# Editing a minibinder against a Trichomonas vaginalis protein

Our target was the Bacteriophage T5 Orf172 DNA-binding domain-containing protein from Trichomonas vaginalis.

Target sequence: MISVRFYGTTAYLIDKSLIPIVLLWIDPVVGYNFITYGSFDTERCSEGLLYIVQKPKDFNTKRYKIGRTYNITQRYDSTVNRVKVVFVNDMRAAETELLEVFEKMYGAPIKGKETFEVDEIDKAIKLFDEVAEKYM

Starting binder: SEEARRALIQELKRFIRSLQKIFNALVAEANEAPQAGDKKRKKAAEDMMDIFLMLLRASQQGINRLRQ

Here is the predicted structure of the unmutated complex.
Amino acid sequence: MISVRFYGTTAYLIDKSLIPIVLLWIDPVVGYNFITYGSFDTERCSEGLLYIVQKPKDFNTKRYKIGRTYNITQRYDSTVNRVKVVFVNDMRAAETELLEVFEKMYGAPIKGKETFEVDEIDKAIKLFDEVAEKYM
Amino acid sequence: SEEARRALIQELKRFIRSLQKIFNALVAEANEAPQAGDKKRKKAAEDMMDIFLMLLRASQQGINRLRQ
């Protein structure tokens, strides 16, 4: 059971004992390695998450950070607003293109290479989605 | 067969898109839980995000192996 609706709040139920079975259905090699070694194959993994976030220091401003991560819940705690997170098949290439596109649209990044001043976040999300789609 | 392989890749891509929709809903749930002060609800959403990320990765790795 992947998704269950409960009193206007989406509740998601997954029995952890089913994870190895689902992995075997998806990819027998991945499932075998997980069952045998107790780990997921992460070696030389190009796939990951592409994101737009806003840190608490930037709340109520037009400043947003873009980036990539293997795992968004490990990268940022609950104080960060996760504006958009998308799974892509090559997160380094996707991030490189995303940074180039954002720099052309919004100008030079603020403090390093990853924070941009964005006038209309809805348009930035559309631009983000257009880039991410190339890597799905 | 080559046709069966290509069909399986398309099914996995469709599966990935479905998983992504659920993942996006979990992200929204995790964002809303702290505003309501419900740490248990937020933790549950984040645990589910980790599970769905694992499913997304496995699906993509399956596609990669089918294309080899």
């Amino acid at each position: 059971m992947i998704s269950v609706r409960f009193y206007g709040t989406t509740a998601y139920l997954i029995d952890k004992s089913l994870i190895p079975i689902v992995l075997l259905w998806i990819d027998p090699v991945v499932g075998y390695n997980f069952i045998t070694y107790g780990s997921f194959d992460t070696e030389r993994c190009s796939e990951g998450l592409l994101y737009i976030v806003q840190k608490p220091k930037d709340f109520n401003t037009k400043r947003y950070k873009i980036g990539r991560t293997y795992n968004i819940t490990q990268r940022y705690d609950s104080t960060v607003n996760r504006v958009k997170v998308v799974f892509v098949n090559d997160m380094r290439a996707a991030e490189t293109e995303l940074l180039e596109v954002f720099e052309k649209m919004y100008g030079a990044p603020i403090k390093g290479k990853e924070t941009f001043e964005v006038d209309e976040i809805d348009k930035a999300i559309k631009l983000f989605d257009e880039v991410a789609e190339k890597y799905m | 067969s080559e046709e069966a392989r290509r069909a399986l890749i398309q099914e996995l891509k469709r599966f990935i898109r479905s998983l992504q929709k659920i993942f996006n809903a979990l992200v929204a749930e995790a964002n809303e839980a702290p505003q309501a002060g419900d740490k248990k609800r937020k933790k549950a959403a984040e645990d589910m995000m980790d599970i769905f990320l694992m499913l997304l990765r496995a699906s993509q790795q399956g596609i990669n192996r089918l294309r080899q």

Every structure and every verdict on binding came from computation, not measurement.

## Step 1: E46L

Let's begin in the binder's second helix. The E46L variant was predicted to engage the target about as strongly as the starting design, which remained the running best. Glutamate had rested against target T73 and formed a salt bridge with target R82. Leucine kept only the packing, while binder K42 gained a hydrogen bond to the backbone of target S78. So the bridge was perhaps dispensable, or the new bond made up for it.

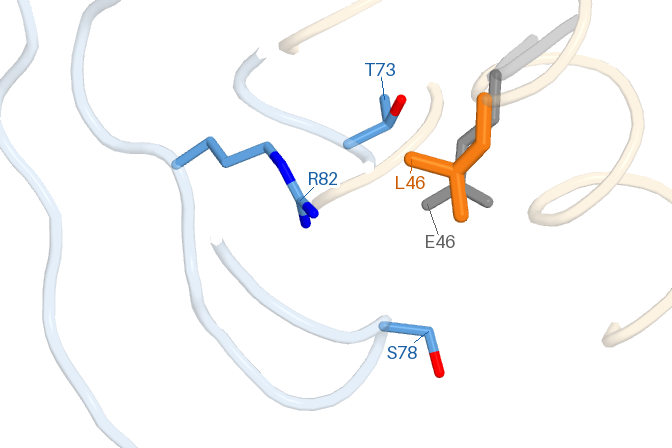
E46L beside target T73, S78 and R82, with the old side chain gray, the new one orange and target residues blue. These views use one predicted model apiece and draw its polar contacts as dashes; the text counts only contacts that most of the models share.

## Step 2: Q61N

As a result of Q61N, farther along that helix, predicted affinity decreased, and glutamine stayed. It had hydrogen-bonded to target E47, whereas asparagine, one carbon shorter, bonded to target D27. Neither that bond nor extra packing from the first helix apparently compensated.

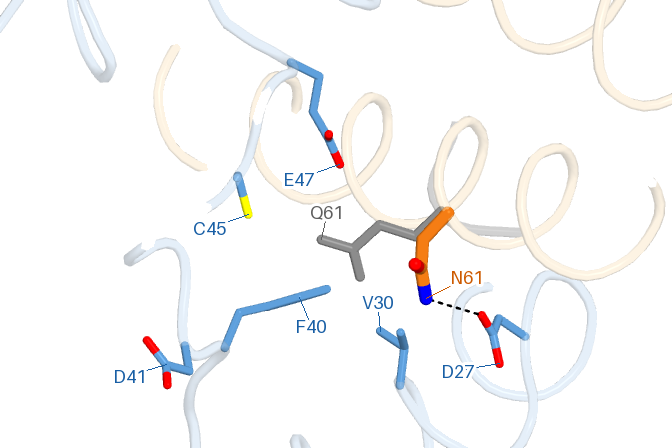
Q61N among target D27, F40, D41 and E47.

## Step 3: A25M/A30K/L55R

According to the structural model, A25M/A30K/L55R greatly decreased binding, and the set was dropped. In the binder's first helix, A25 had made no steady contact and A30 had only grazed target R82. In the second, L55 had leaned on target V22. Placing a charge against that hydrophobic surface may have been costly, but the variant could not be placed reliably, and we cannot blame any one edit.

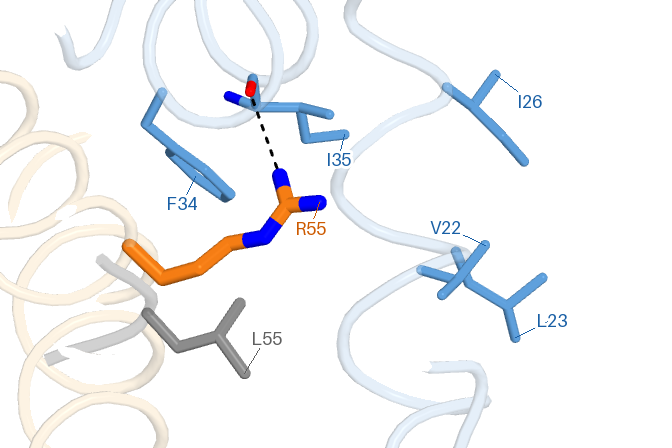
L55R with target V22, L23, I26 and F34.

## Step 4: F23Y

The F23Y change, in the first helix, helped predicted binding and gave us a new running best. Tyrosine lay against target L49 and V85, just as phenylalanine had. Nearby, binder A25 and L26 picked up target F6 and V4, respectively. A subtle repositioning might have helped, but the added hydroxyl made no evident hydrogen bond to explain the gain.

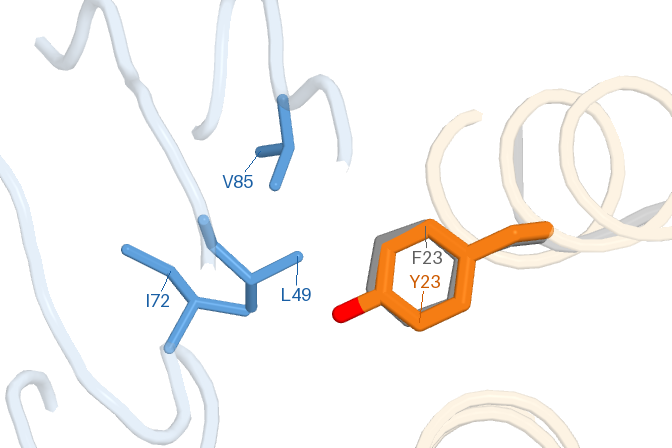
F23Y beside target L49, I72 and V85.

## Step 5: P34S

The P34S variant was predicted to engage the target about as strongly as the running best, and was set aside. This first-helix proline had no steady partner. Serine hydrogen-bonded to the backbone of target S78, but such a bond must compete with water, which may explain the even result.

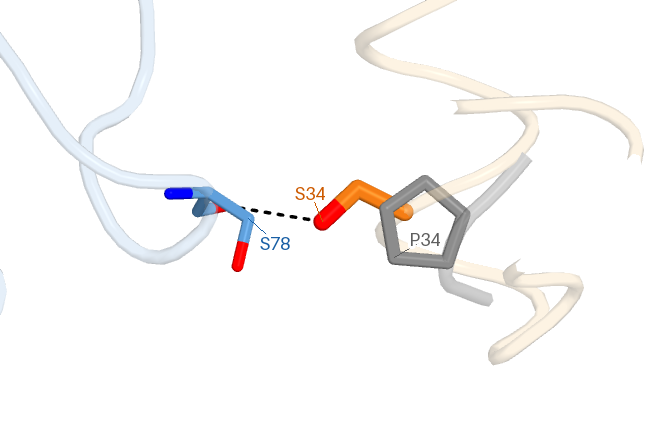
P34S next to target S78.

## Step 6: E32R

With E32R, also in the first helix, predicted affinity held, and the running best stood. Glutamate had made no lasting contact, and arginine merely brushed target Y7. The position was probably too peripheral for even a charge reversal to matter.

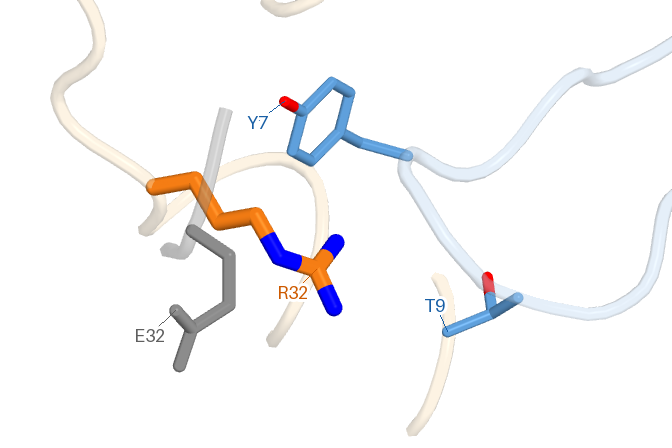
E32R near target Y7 and T9.

## Step 7: D50Y/I51L/A58M

According to the structural model, D50Y/I51L/A58M, all in the second helix, sharply decreased binding, so none was kept. Binder D50 had hydrogen-bonded to target N71 and T73, while tyrosine scarcely reached N71. Leucine at 51 kept target I19 but lost target I2. Alanine at 58 had touched target I26, and methionine added target L23, D27, V30 and F40. Binder N31 also lost its bond to target N81. Lost hydrogen bonds or crowding at 58 could explain the drop, but the edits were not separated.

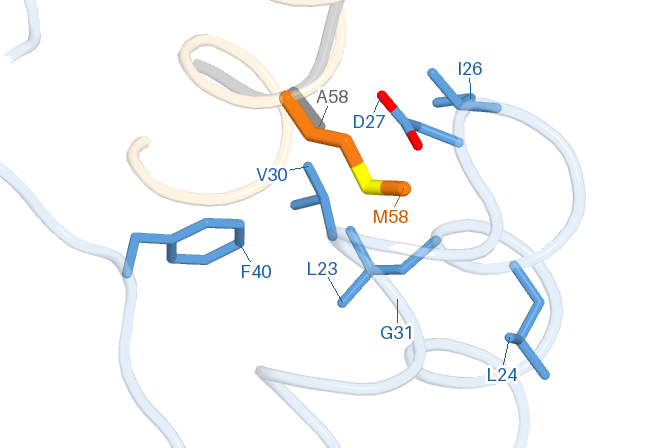
A58M among target L23, I26, D27, V30 and F40.

## Step 8: L8R

The L8R change, early in the first helix, helped modelled binding and joined F23Y in the running best. Leucine had no stable contact. Arginine lay against target W25 and hydrogen-bonded to the backbone of target W25 and I26, a job suited to a long side chain tipped with donors. Notice the neighbours, too: binder E11 and F15 gained target W25, and binder L12 gained target I26. Anchoring this end seemingly outweighed the loss of packing against target I2 and V4.

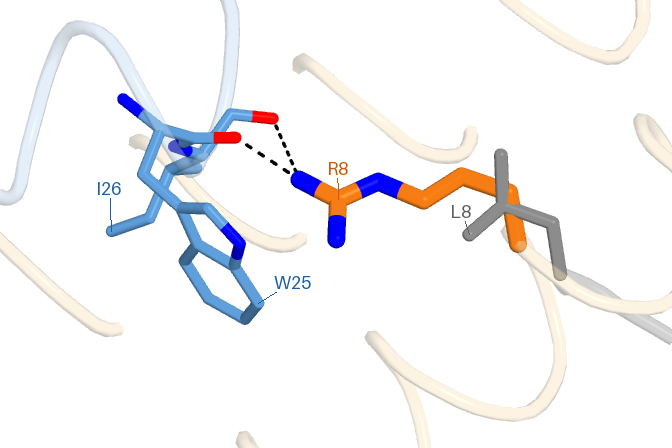
L8R beside target W25 and I26.

## Step 9: M48I

The M48I variant was expected to engage the target about as well as the running best, so methionine stayed. This second-helix position exchanged target L13 for target I2 and V4, while binder M54 lost target I19. The hydrophobic gains and losses apparently balanced.

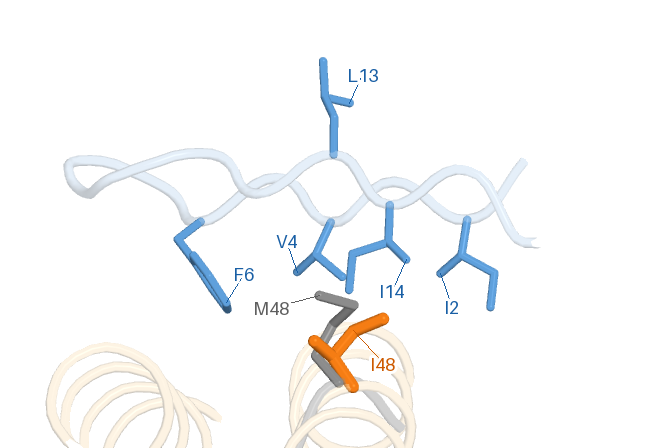
M48I among target I2, V4, L13 and I14.

## Step 10: Q60Y

As a result of Q60Y, in the second helix, computed affinity fell, and the edit was discarded. Tyrosine kept glutamine's packing against target E47, F87 and N89, and added target M136. But binder R17 lost that methionine, and target E47 switched its hydrogen bond from binder Q61 to binder N64. Remember step 2: both results suggested that the bond from Q61 mattered.

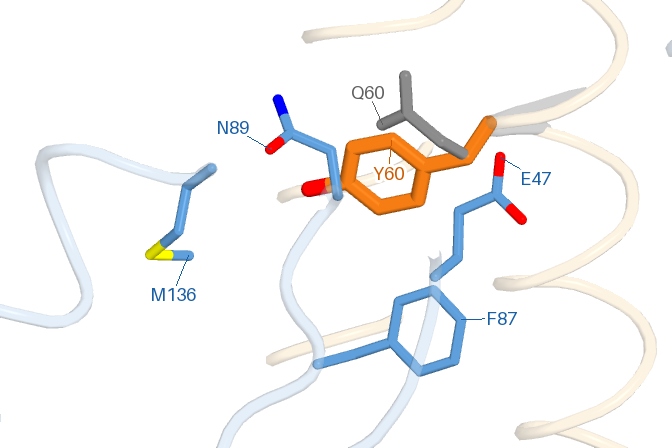
Q60Y with target E47, F87, N89 and M136.

## Step 11: A44E

According to the structural model, A44E left binding essentially unaffected, and it was not retained. This second-helix alanine had touched target F6, whereas glutamate found no steady partner. Elsewhere, binder M48 gained target I2, and binder R57 lost a bond to the backbone of target E47. The alanine's contact probably contributed little.

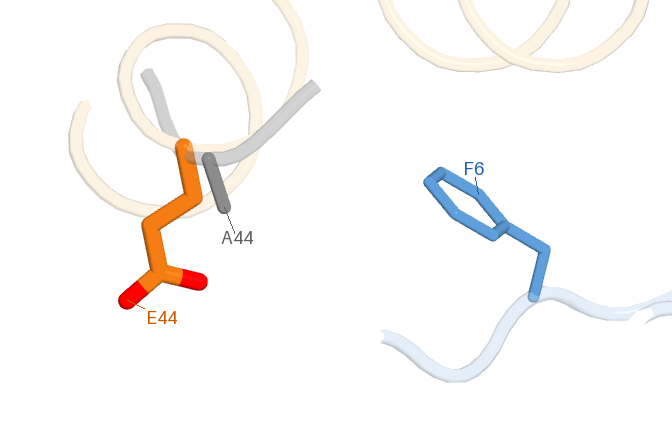
A44E near target F6.

## Step 12: E11L/R17N/N31V

The E11L/R17N/N31V change, all in the first helix, hurt predicted binding and was dropped. Position 11 still touched target W25, although binder R8 stopped packing there. Asparagine at 17 gave up a salt bridge to target E133 and contact with target M136. Valine at 31, lacking an amide, lost hydrogen bonds to target N81 and the backbone of target R82. Several of these losses may have contributed.

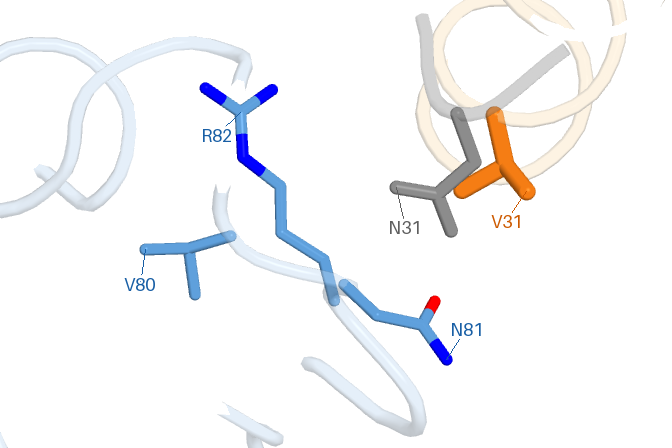
N31V beside target V80, N81 and R82.

## Step 13: R17K

The R17K variant was predicted to engage the target about as strongly as the running best, which kept its arginine. Yet lysine held on to neither target E133 nor target M136. Those contacts thus seemed expendable, hinting that step 12 suffered more from its other edits.

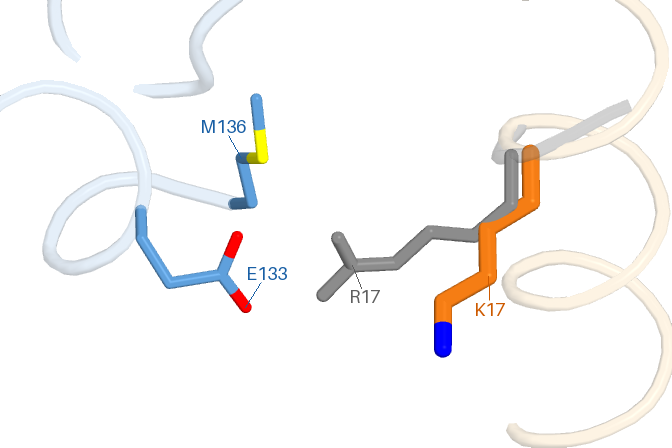
R17K with target E133 and M136.

## Step 14: F52Y

With F52Y, in the second helix, modelled affinity held, and phenylalanine stayed. Its ring had rested on target I14, while the more polar tyrosine only skimmed target I2 and I14. Target R5 gained a salt bridge with binder E32 but also came near the like charge of binder R41, effects that may have cancelled.

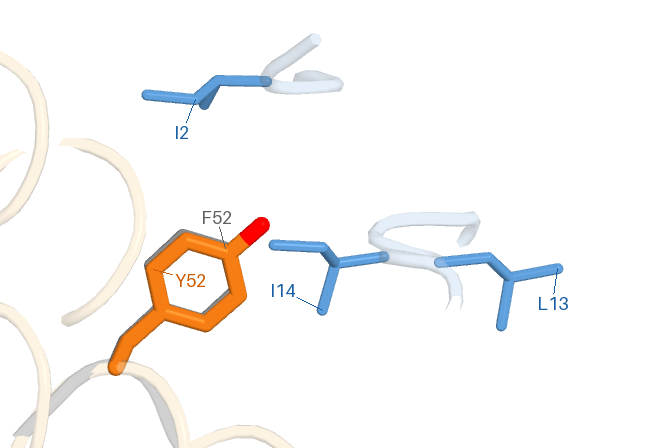
F52Y near target I2, L13 and I14.

## Step 15: V27I

According to the structural model, V27I left binding much the same, and it was not adopted. Both branched side chains reached target V85 from the first helix, so the extra carbon apparently added little.

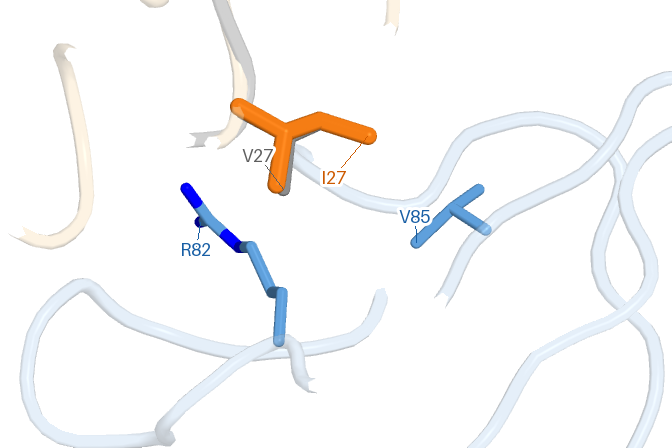
V27I beside target R82 and V85.

## Step 16: Y23V/M49Y/A58D

The Y23V/M49Y/A58D change, spanning both helices, badly hurt predicted binding and was rejected. Binder Y23 had covered target L49 and V85, binder M49 had met target T73, and binder A58 had nestled against target I26 and F40. No trustworthy arrangement emerged for the variant. Removing a ring, adding bulk and burying a charge were all plausible causes.

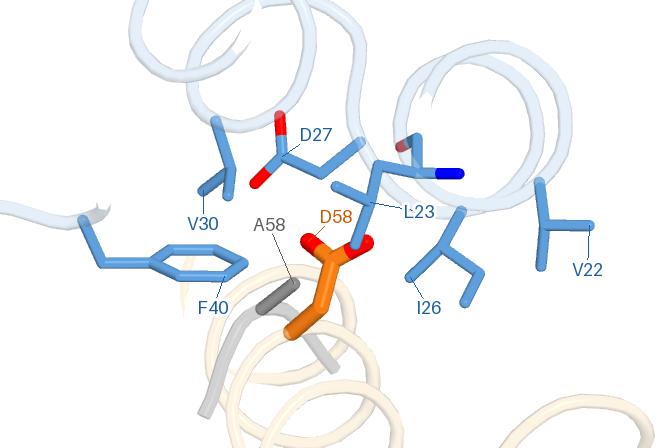
A58D among target L23, I26, D27 and F40.

## Step 17: P34S/L56M/R57H

The P34S/L56M/R57H variant was predicted to engage the target more strongly than the running best, and replaced it. Proline had only grazed target S78. Now serine and binder K42 both bonded to its backbone. In the second helix, methionine at 56 kept leucine's contact with target F87.

Arginine at 57 had lain against target T42, E47 and Y70, bonding to the backbones of the latter two. Histidine left target Y70, hydrogen-bonded to target E47 and added packing against target F40 and F87. Its compact ring may have suited those aromatic neighbours. P34S alone had been neutral in an earlier design, which pointed toward the other two edits or the combination.

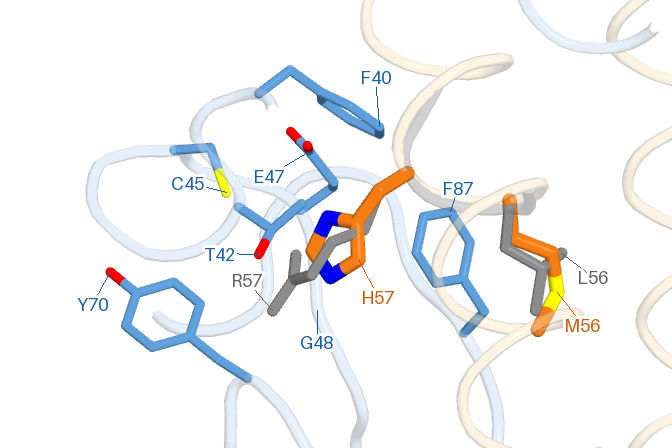
R57H and L56M among target F40, T42, E47, Y70 and F87.

## F23Y/L8R/P34S/L56M/R57H together

The overall best carried these five edits, and its predicted binding was far better than that of the start.

Final binder: SEEARRARIQELKRFIRSLQKIYNALVAEANEASQAGDKKRKKAAEDMMDIFLMLMHASQQGINRLRQ

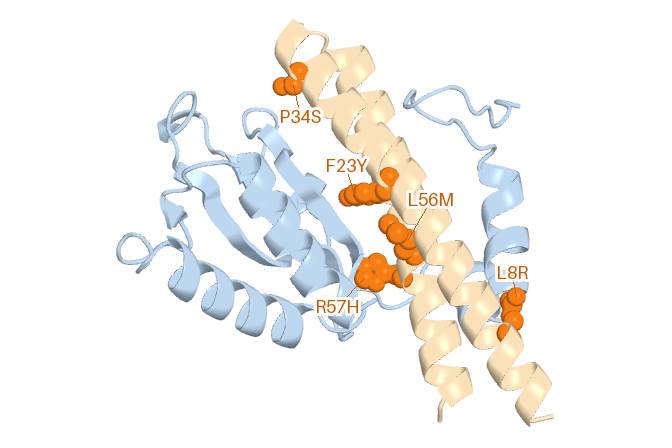
The whole final complex, with the target pale blue, the binder pale orange and side chains that differ from the start as orange spheres.

So what did this target want? Along the binder's first helix, the predictions favored arginine at 8, reaching the backbone of target W25 and I26, and tyrosine at 23, over target L49 and V85. Each helped as a single edit. The amides of binder Q20 and N31 supplied further bonds to the target's backbone.

Along the second helix, they favored glutamine over tyrosine at 60 and over asparagine at 61, beside target E47. Methionine at 56 and histidine at 57 were favored as a set with serine at 34. The best design also kept aspartate at 50 for target N71 and T73, hydrophobic side chains at 49 and 53 through 55, and a small alanine at 58.

The predictions argued against charge at binder positions 55 and 58, bulk at 58, and stripping the hydrogen bonds from 31 or 50, though those warnings all came from combined edits. And extra contact alone was no reason to expect tighter binding.